# Fitting a minibinder to arsenate reductase

A leucine on a helix of the target, arsenate reductase from a Euryarchaeota archaeon, sits in the middle of this binding site, with charged and polar residues around it. Every structure and binding change described here is a computational prediction, not an observation.

Target sequence: MIIYHFNRCSKSRNALNVLLNNNIEHTVVDYQKNPLDMDVIADLINRSNHKAIDFVRMSKETTIDRDASNDTIIDYLSNHPKFLQRPILDDGVHVIIARPLELLGGMPKLSHLFATE

Starting 84-residue binder: NKQRALLKRFKALYEEFLKNKDGKEATDAFYNELFALLAEFVRERYRNGGGDDDDDPESNRLLREMVKIFLAFLRRRRKLLKQQ

Here is the predicted structure of the unmutated complex.
């Protein structure tokens, strides 16, 4: 499993802790130090149930239109890694932005952690 | 308020799930629709909050309620899938 992570983000730490506390084998990607190229971003979007715009961390500093095309979003995120939404979890098939964390109940390796009580 | 409307639709969809939970195919359809509504709520939350750390107590309360329902759905979904 891959987690696209930013350690200063509490939601990103919460998702990483789910993996660590449950001994889920994973690789941590620091997407700000190792920016994702366009084909990686396109693949993440295409394998998710999220809209492409959900992959943008919108703020007062972002210069992208909320109605931007998928291609515009992919290009933007490849050039502006700090605006990639986090955390992103990828099990090789499923891609989920863990906001809220409980969306991870859709990943087969994690589903039992969200279905017990 | 758009967040309250999303929660109302989310509750209605969950109630429909409780009435019509025949088999894996129907359960997966409800999962996809509940997922989409929850993702839309989060999107609306960022539009109103402007960032990662939304401190709006009303928005936080609504999100916690949606999460509670989503967890209840996941528990029932797991039980239904085990029976098949």

That leucine is target L103, and binder F35 and L38 on helix 2 and F70 on helix 3 rest against it. Helix 2 also reaches the target's N49 to D54 stretch, while helix 3 runs toward the target's C-terminal tail. Below, residues belong to the binder unless identified as the target's.

## Along helices 2 and 3

Q: Should the variant with A39F and R78H bind worse than the starting design?

A: Yes, it is predicted to bind far worse. A39 on helix 2 only grazes target H50 and D54, and R78 on helix 3 lies against target H112 and A115. The variant cannot be placed reliably, so its contacts are unknown. A rigid ring may crowd position 39, but either change could be responsible.

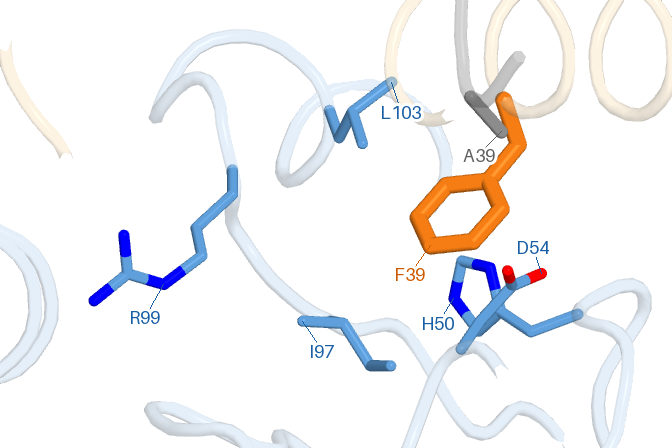
A39F near target H50, D54 and L103, with the old side chain gray, the new one orange and target residues blue. The close-ups each come from a single predicted structure, whose polar contacts are dashed; the text counts only contacts that most of the models share.

Q: How do Y46R and L71K change affinity for the target?

A: They are predicted to raise it. On helix 2, Y46 hydrogen-bonds to target R99, whereas R46 bonds to the backbone of target V56. On helix 3, K71 loses the leucine's contact with target F114 but stays against target E102, whose negative charge may suit it. Either could supply the gain, and both carry forward in the best design so far.

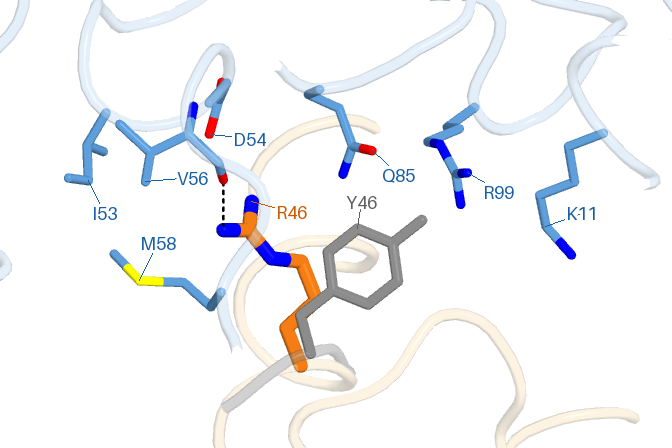
Y46R with target V56 and R99 among its neighbours.

Q: Compared with the best design so far, do F35V and D52E improve binding?

A: No, predicted binding declines sharply. F35 spans target N49, H50, I96 and L103, while the smaller valine loses target H50 and I96. In the binder's loop, E52 preserves the aspartate's salt bridges to target R86 and R99, which makes the missing ring the likelier cause.

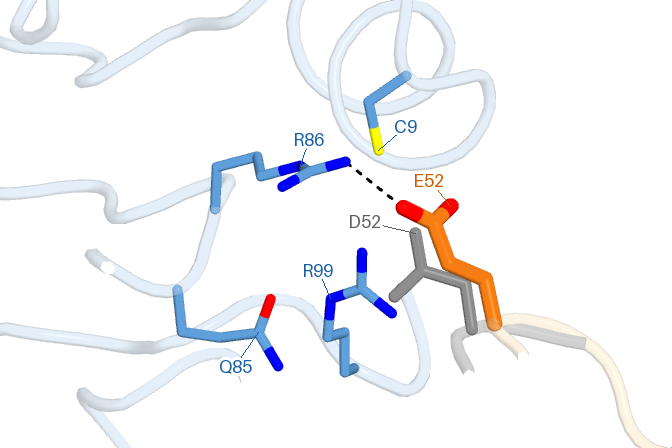
D52E beside target R86 and R99.

Q: Should the variant with N32E, R43Y and R78E bind worse than the best design so far?

A: Yes, far worse in the model. On helix 2, E32 loses the asparagine's hydrogen bond to target N49. Y43 trades a salt bridge with target D54 for contact with target I53 and a hydrogen bond to target R66. E78 keeps target A115 but loses target H112. The new contacts apparently cannot repay these losses.

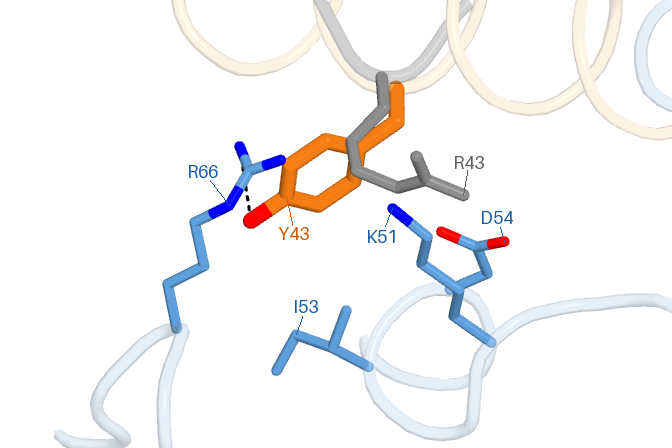
R43Y among target K51, I53, D54 and R66.

## The face of helix 2 and its surroundings

Q: What do Y31R and A39K do to affinity?

A: They are expected to lower it greatly. Y31 rests on target G106, where the lack of a side chain lets a flat ring approach the backbone, and A39 sits by target H50 and D54. Long, charged replacements may fit poorly here, but no dependable structure emerges to show how.

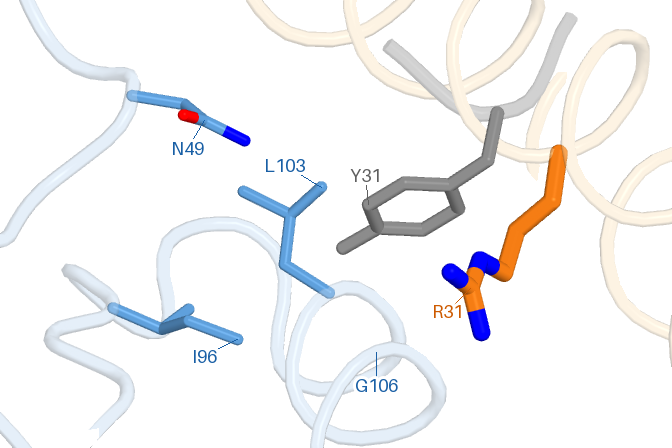
Y31R near target N49, I96, L103 and G106.

Q: Does the variant with L38Q and R47A have improved binding?

A: No, computed binding falls steeply. L38 meets target P100 and L103, but glutamine loses the proline and brings a polar amide to a nonpolar patch. A47 relieves a close approach of like charges with target R66, yet gives up most of that contact. Poorer packing at either position could explain the fall.

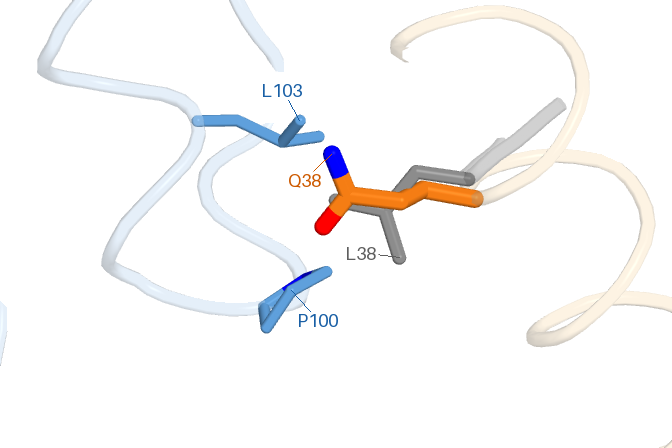
L38Q beside target P100 and L103.

Q: Should V42Y with R78Q bind worse than the best design so far?

A: Yes, the prediction is worse. V42 only brushes target R99 and P100, while tyrosine lies against both. On helix 3, Q78 retains the arginine's contacts with target H112 and A115. The contacts do not explain this decline.

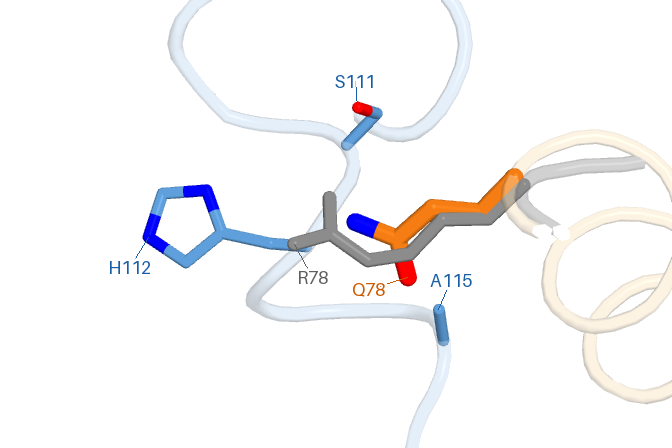
R78Q near target S111, H112 and A115.

Q: How do N32G, R46Y and K71L change affinity?

A: They probably lower it, according to the model. Glycine loses the hydrogen bond to target N49. Y46 loses the bond to the backbone of target V56 and merely skims target K11, although L71 regains target F114. The result fits the earlier gain from R46 and K71, but N32G prevents a clean test of their reversal.

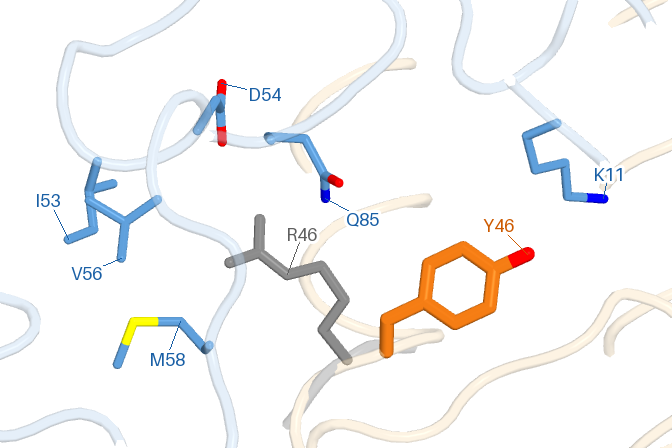
R46Y with target K11, V56 and their neighbours.

Q: Is binding improved by F35Y, L38Y and R43N?

A: No, it is predicted to be far weaker, and the bound arrangement is uncertain. F35 and L38 both adjoin target L103, where added hydroxyls and bulk may be hard to accommodate. Neutral asparagine also cannot reproduce the salt bridge from R43 to target D54.

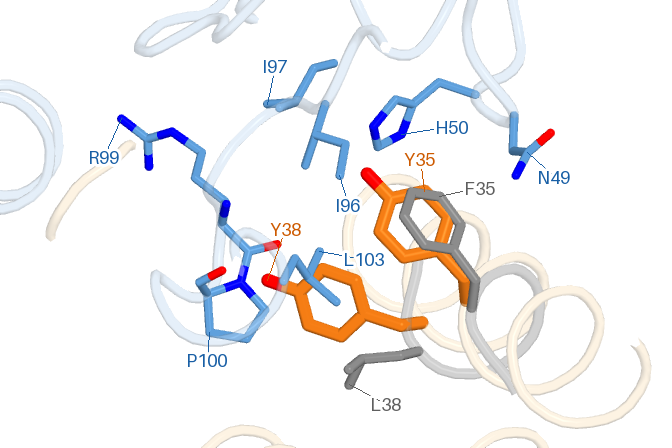
F35Y and L38Y around target H50, I96, P100 and L103.

Q: Should the variant with F35L and R46Q bind worse than the best design so far?

A: Yes, it is expected to bind far worse. Like valine, leucine at 35 keeps target N49 and L103 but misses target H50 and I96, suggesting that hydrophobicity cannot replace the ring's reach. Q46 also loses the hydrogen bond to the backbone of target V56, so the cost may be shared.

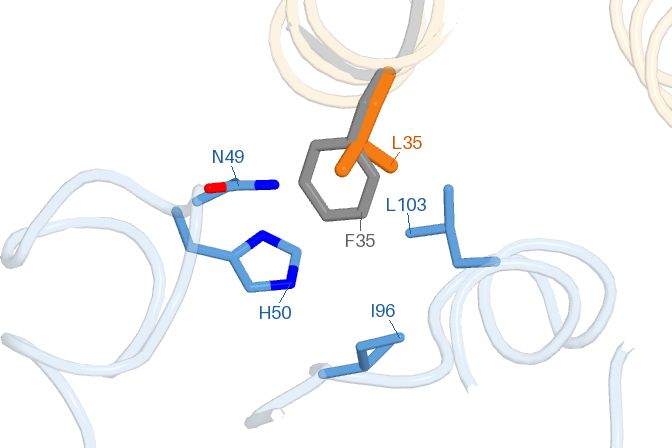
F35L among target N49, H50, I96 and L103.

## The target's tail and charged rim

Q: How do R75K and R78L affect affinity?

A: They leave predicted affinity about the same, and neither is kept. On helix 3, R75 lies along target A115, T116 and E117 and hydrogen-bonds to the threonine's backbone, while K75 retains only target A115. L78 keeps target H112 but loses target A115. These tail contacts seem to tolerate some trimming.

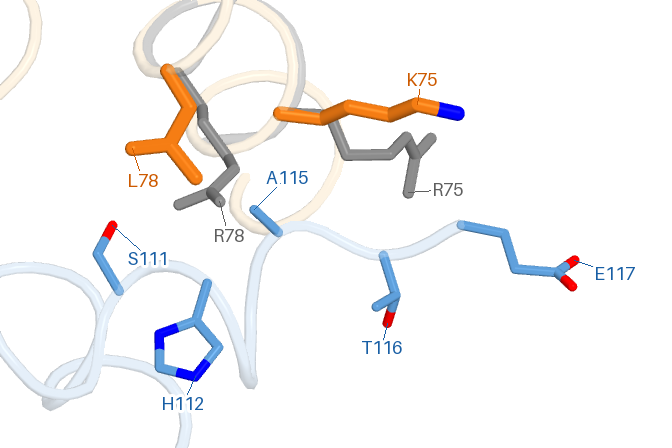
R75K and R78L beside target H112, A115, T116 and E117.

Q: Do L63H, R77Y and R78K, all on helix 3, improve on the best design so far?

A: No, modelled binding declines greatly. H63 meets target P100 more fully than leucine does, Y77 loses the arginine's faint contact with target G105, and K78 keeps target H112 and A115. R75 even gains a salt bridge to target E117. Nothing in these contacts accounts for so large a loss.

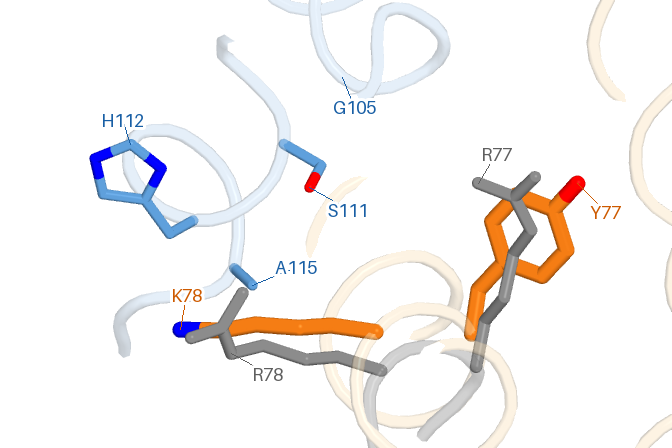
R78K and R77Y near target G105, S111, H112 and A115.

Q: Should R43Q with R47L weaken binding?

A: Yes, it is predicted to be weaker. These changes remove positive charges near target K51 and R66, and L47 settles against target M58 and R66. However, Q43 replaces the salt bridge to target D54 with a hydrogen bond to its backbone, and R46 loses its bond to target V56. Those losses may outweigh any relief from repulsion.

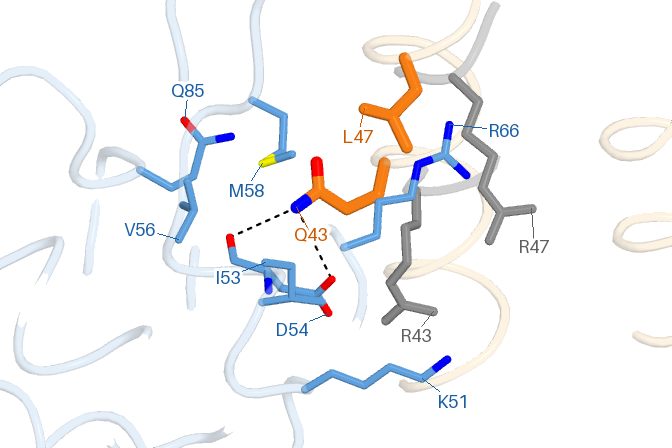
R43Q and R47L among target K51, D54, V56, M58 and R66.

## Around target L103 and N49

Q: How do L63H and F70W change affinity?

A: They are expected to raise it. Position 63 only grazes target P100 with either side chain. W70 keeps the phenylalanine's contacts with target E102 and L103 and adds a hydrogen bond to the backbone of target E102. The indole NH, a donor that phenylalanine lacks, is a plausible reason, although no variant isolates it. Both changes carry forward.

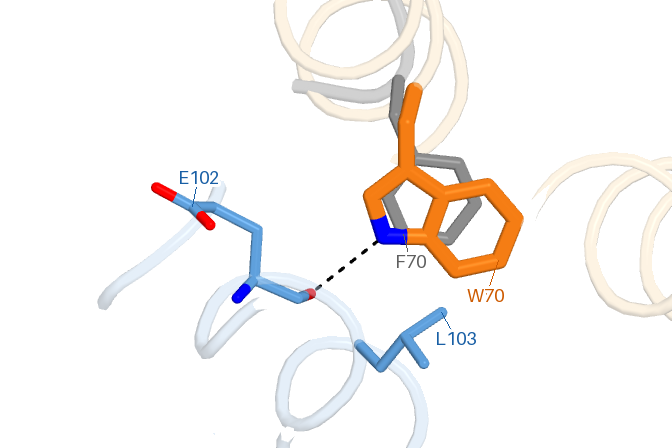
F70W beside target E102 and L103.

Q: Does the variant with F35G and V67I have improved binding?

A: No, predicted binding drops a long way. Glycine abandons target N49, H50 and I96 and scarcely reaches target L103. On helix 3, I67 keeps target E102 but loses target P100, and elsewhere the salt bridge from D52 to target R99 disappears. Removing the ring probably leaves a gap, and glycine may also loosen the helix.

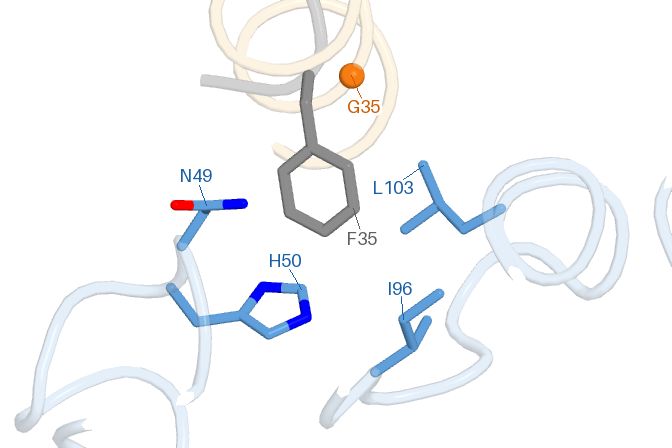
F35G with target N49, H50, I96 and L103.

Q: Should A39I with R75K bind worse than the best design so far?

A: Yes, worse in the model. I39 reaches further than alanine to meet target H50 and L103, but neighbouring F35 loses target I96. K75 keeps a salt bridge to target E117 while losing the hydrogen bond to the backbone of target T116. Either loss could contribute.

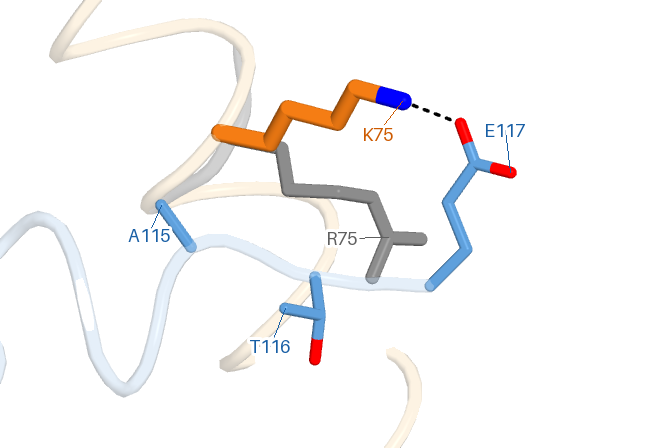
R75K beside target A115, T116 and E117.

Q: What do A36L, A39I and V67I do to affinity?

A: They are predicted to raise it, and all three are kept. A36 has no lasting contact, whereas L36 rests on target N49. I39 meets target N49 and H50, and I67 again keeps target E102 without target P100. Y31 gains hydrogen bonds to the backbone of target G105 and G106, although N32 loses its bond to target N49 and F35 leaves target N49 and H50.

The larger side chains seem to take over the covering of that target loop. A39I and V67I each appear earlier in a poorer variant, so a change has to be judged together with its companions.

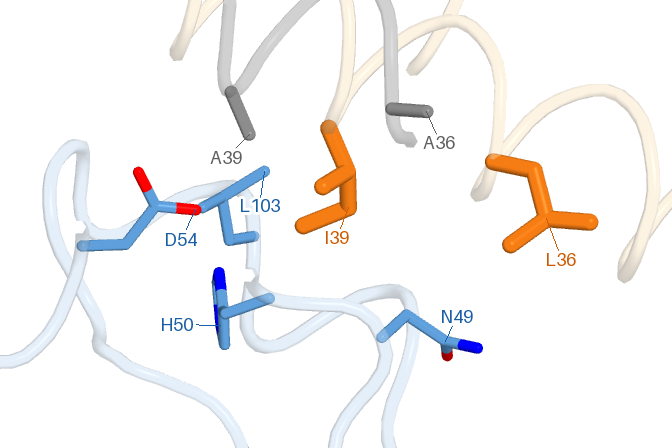
A39I and A36L near target N49, H50, D54 and L103.

## The whole interface

This last variant is the best design overall, carrying A36L, A39I, Y46R, L63H, V67I, F70W and L71K. It is predicted to bind far better than the start, with a confidently modelled interface.

Final sequence: NKQRALLKRFKALYEEFLKNKDGKEATDAFYNELFLLLIEFVRERRRNGGGDDDDDPESNRLHREMIKIWKAFLRRRRKLLKQQ

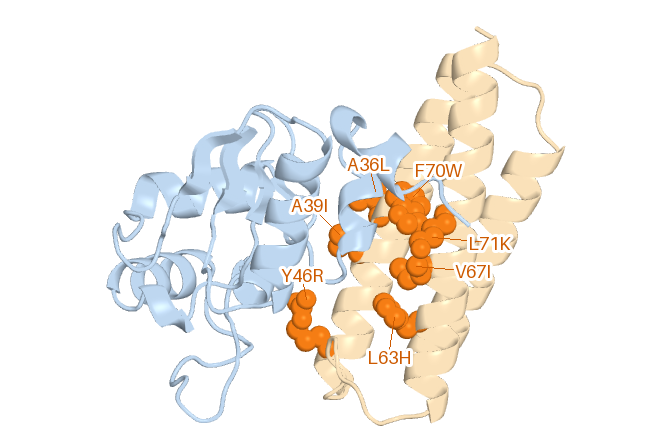
The final complex, with the target pale blue, the binder pale orange and side chains that differ from the start as orange spheres.

## What this target wants from a binder

The predictions favor an aromatic and nonpolar centre: F35 against target I96 and L103, L38 beside it, and Y31 and W70 combining ring packing with hydrogen bonds to the target's backbone. Aliphatic L36 and I39 over the target's N49 loop are favored in combination with I67.

At the rim, the predictions favor keeping R43 paired with target D54 and an acid at 52 near target R99. R46 and K71 help as a pair, although their early contacts do not persist in the final model. R75 and R78 hold the target's tail, where lysine and leucine together are tolerated.

The predictions argue against replacing F35, since every variant that does so fares far worse, though always alongside other changes. With the same caution, they disfavor glutamine or tyrosine at 38, phenylalanine or lysine at 39, and a neutral side chain at 43.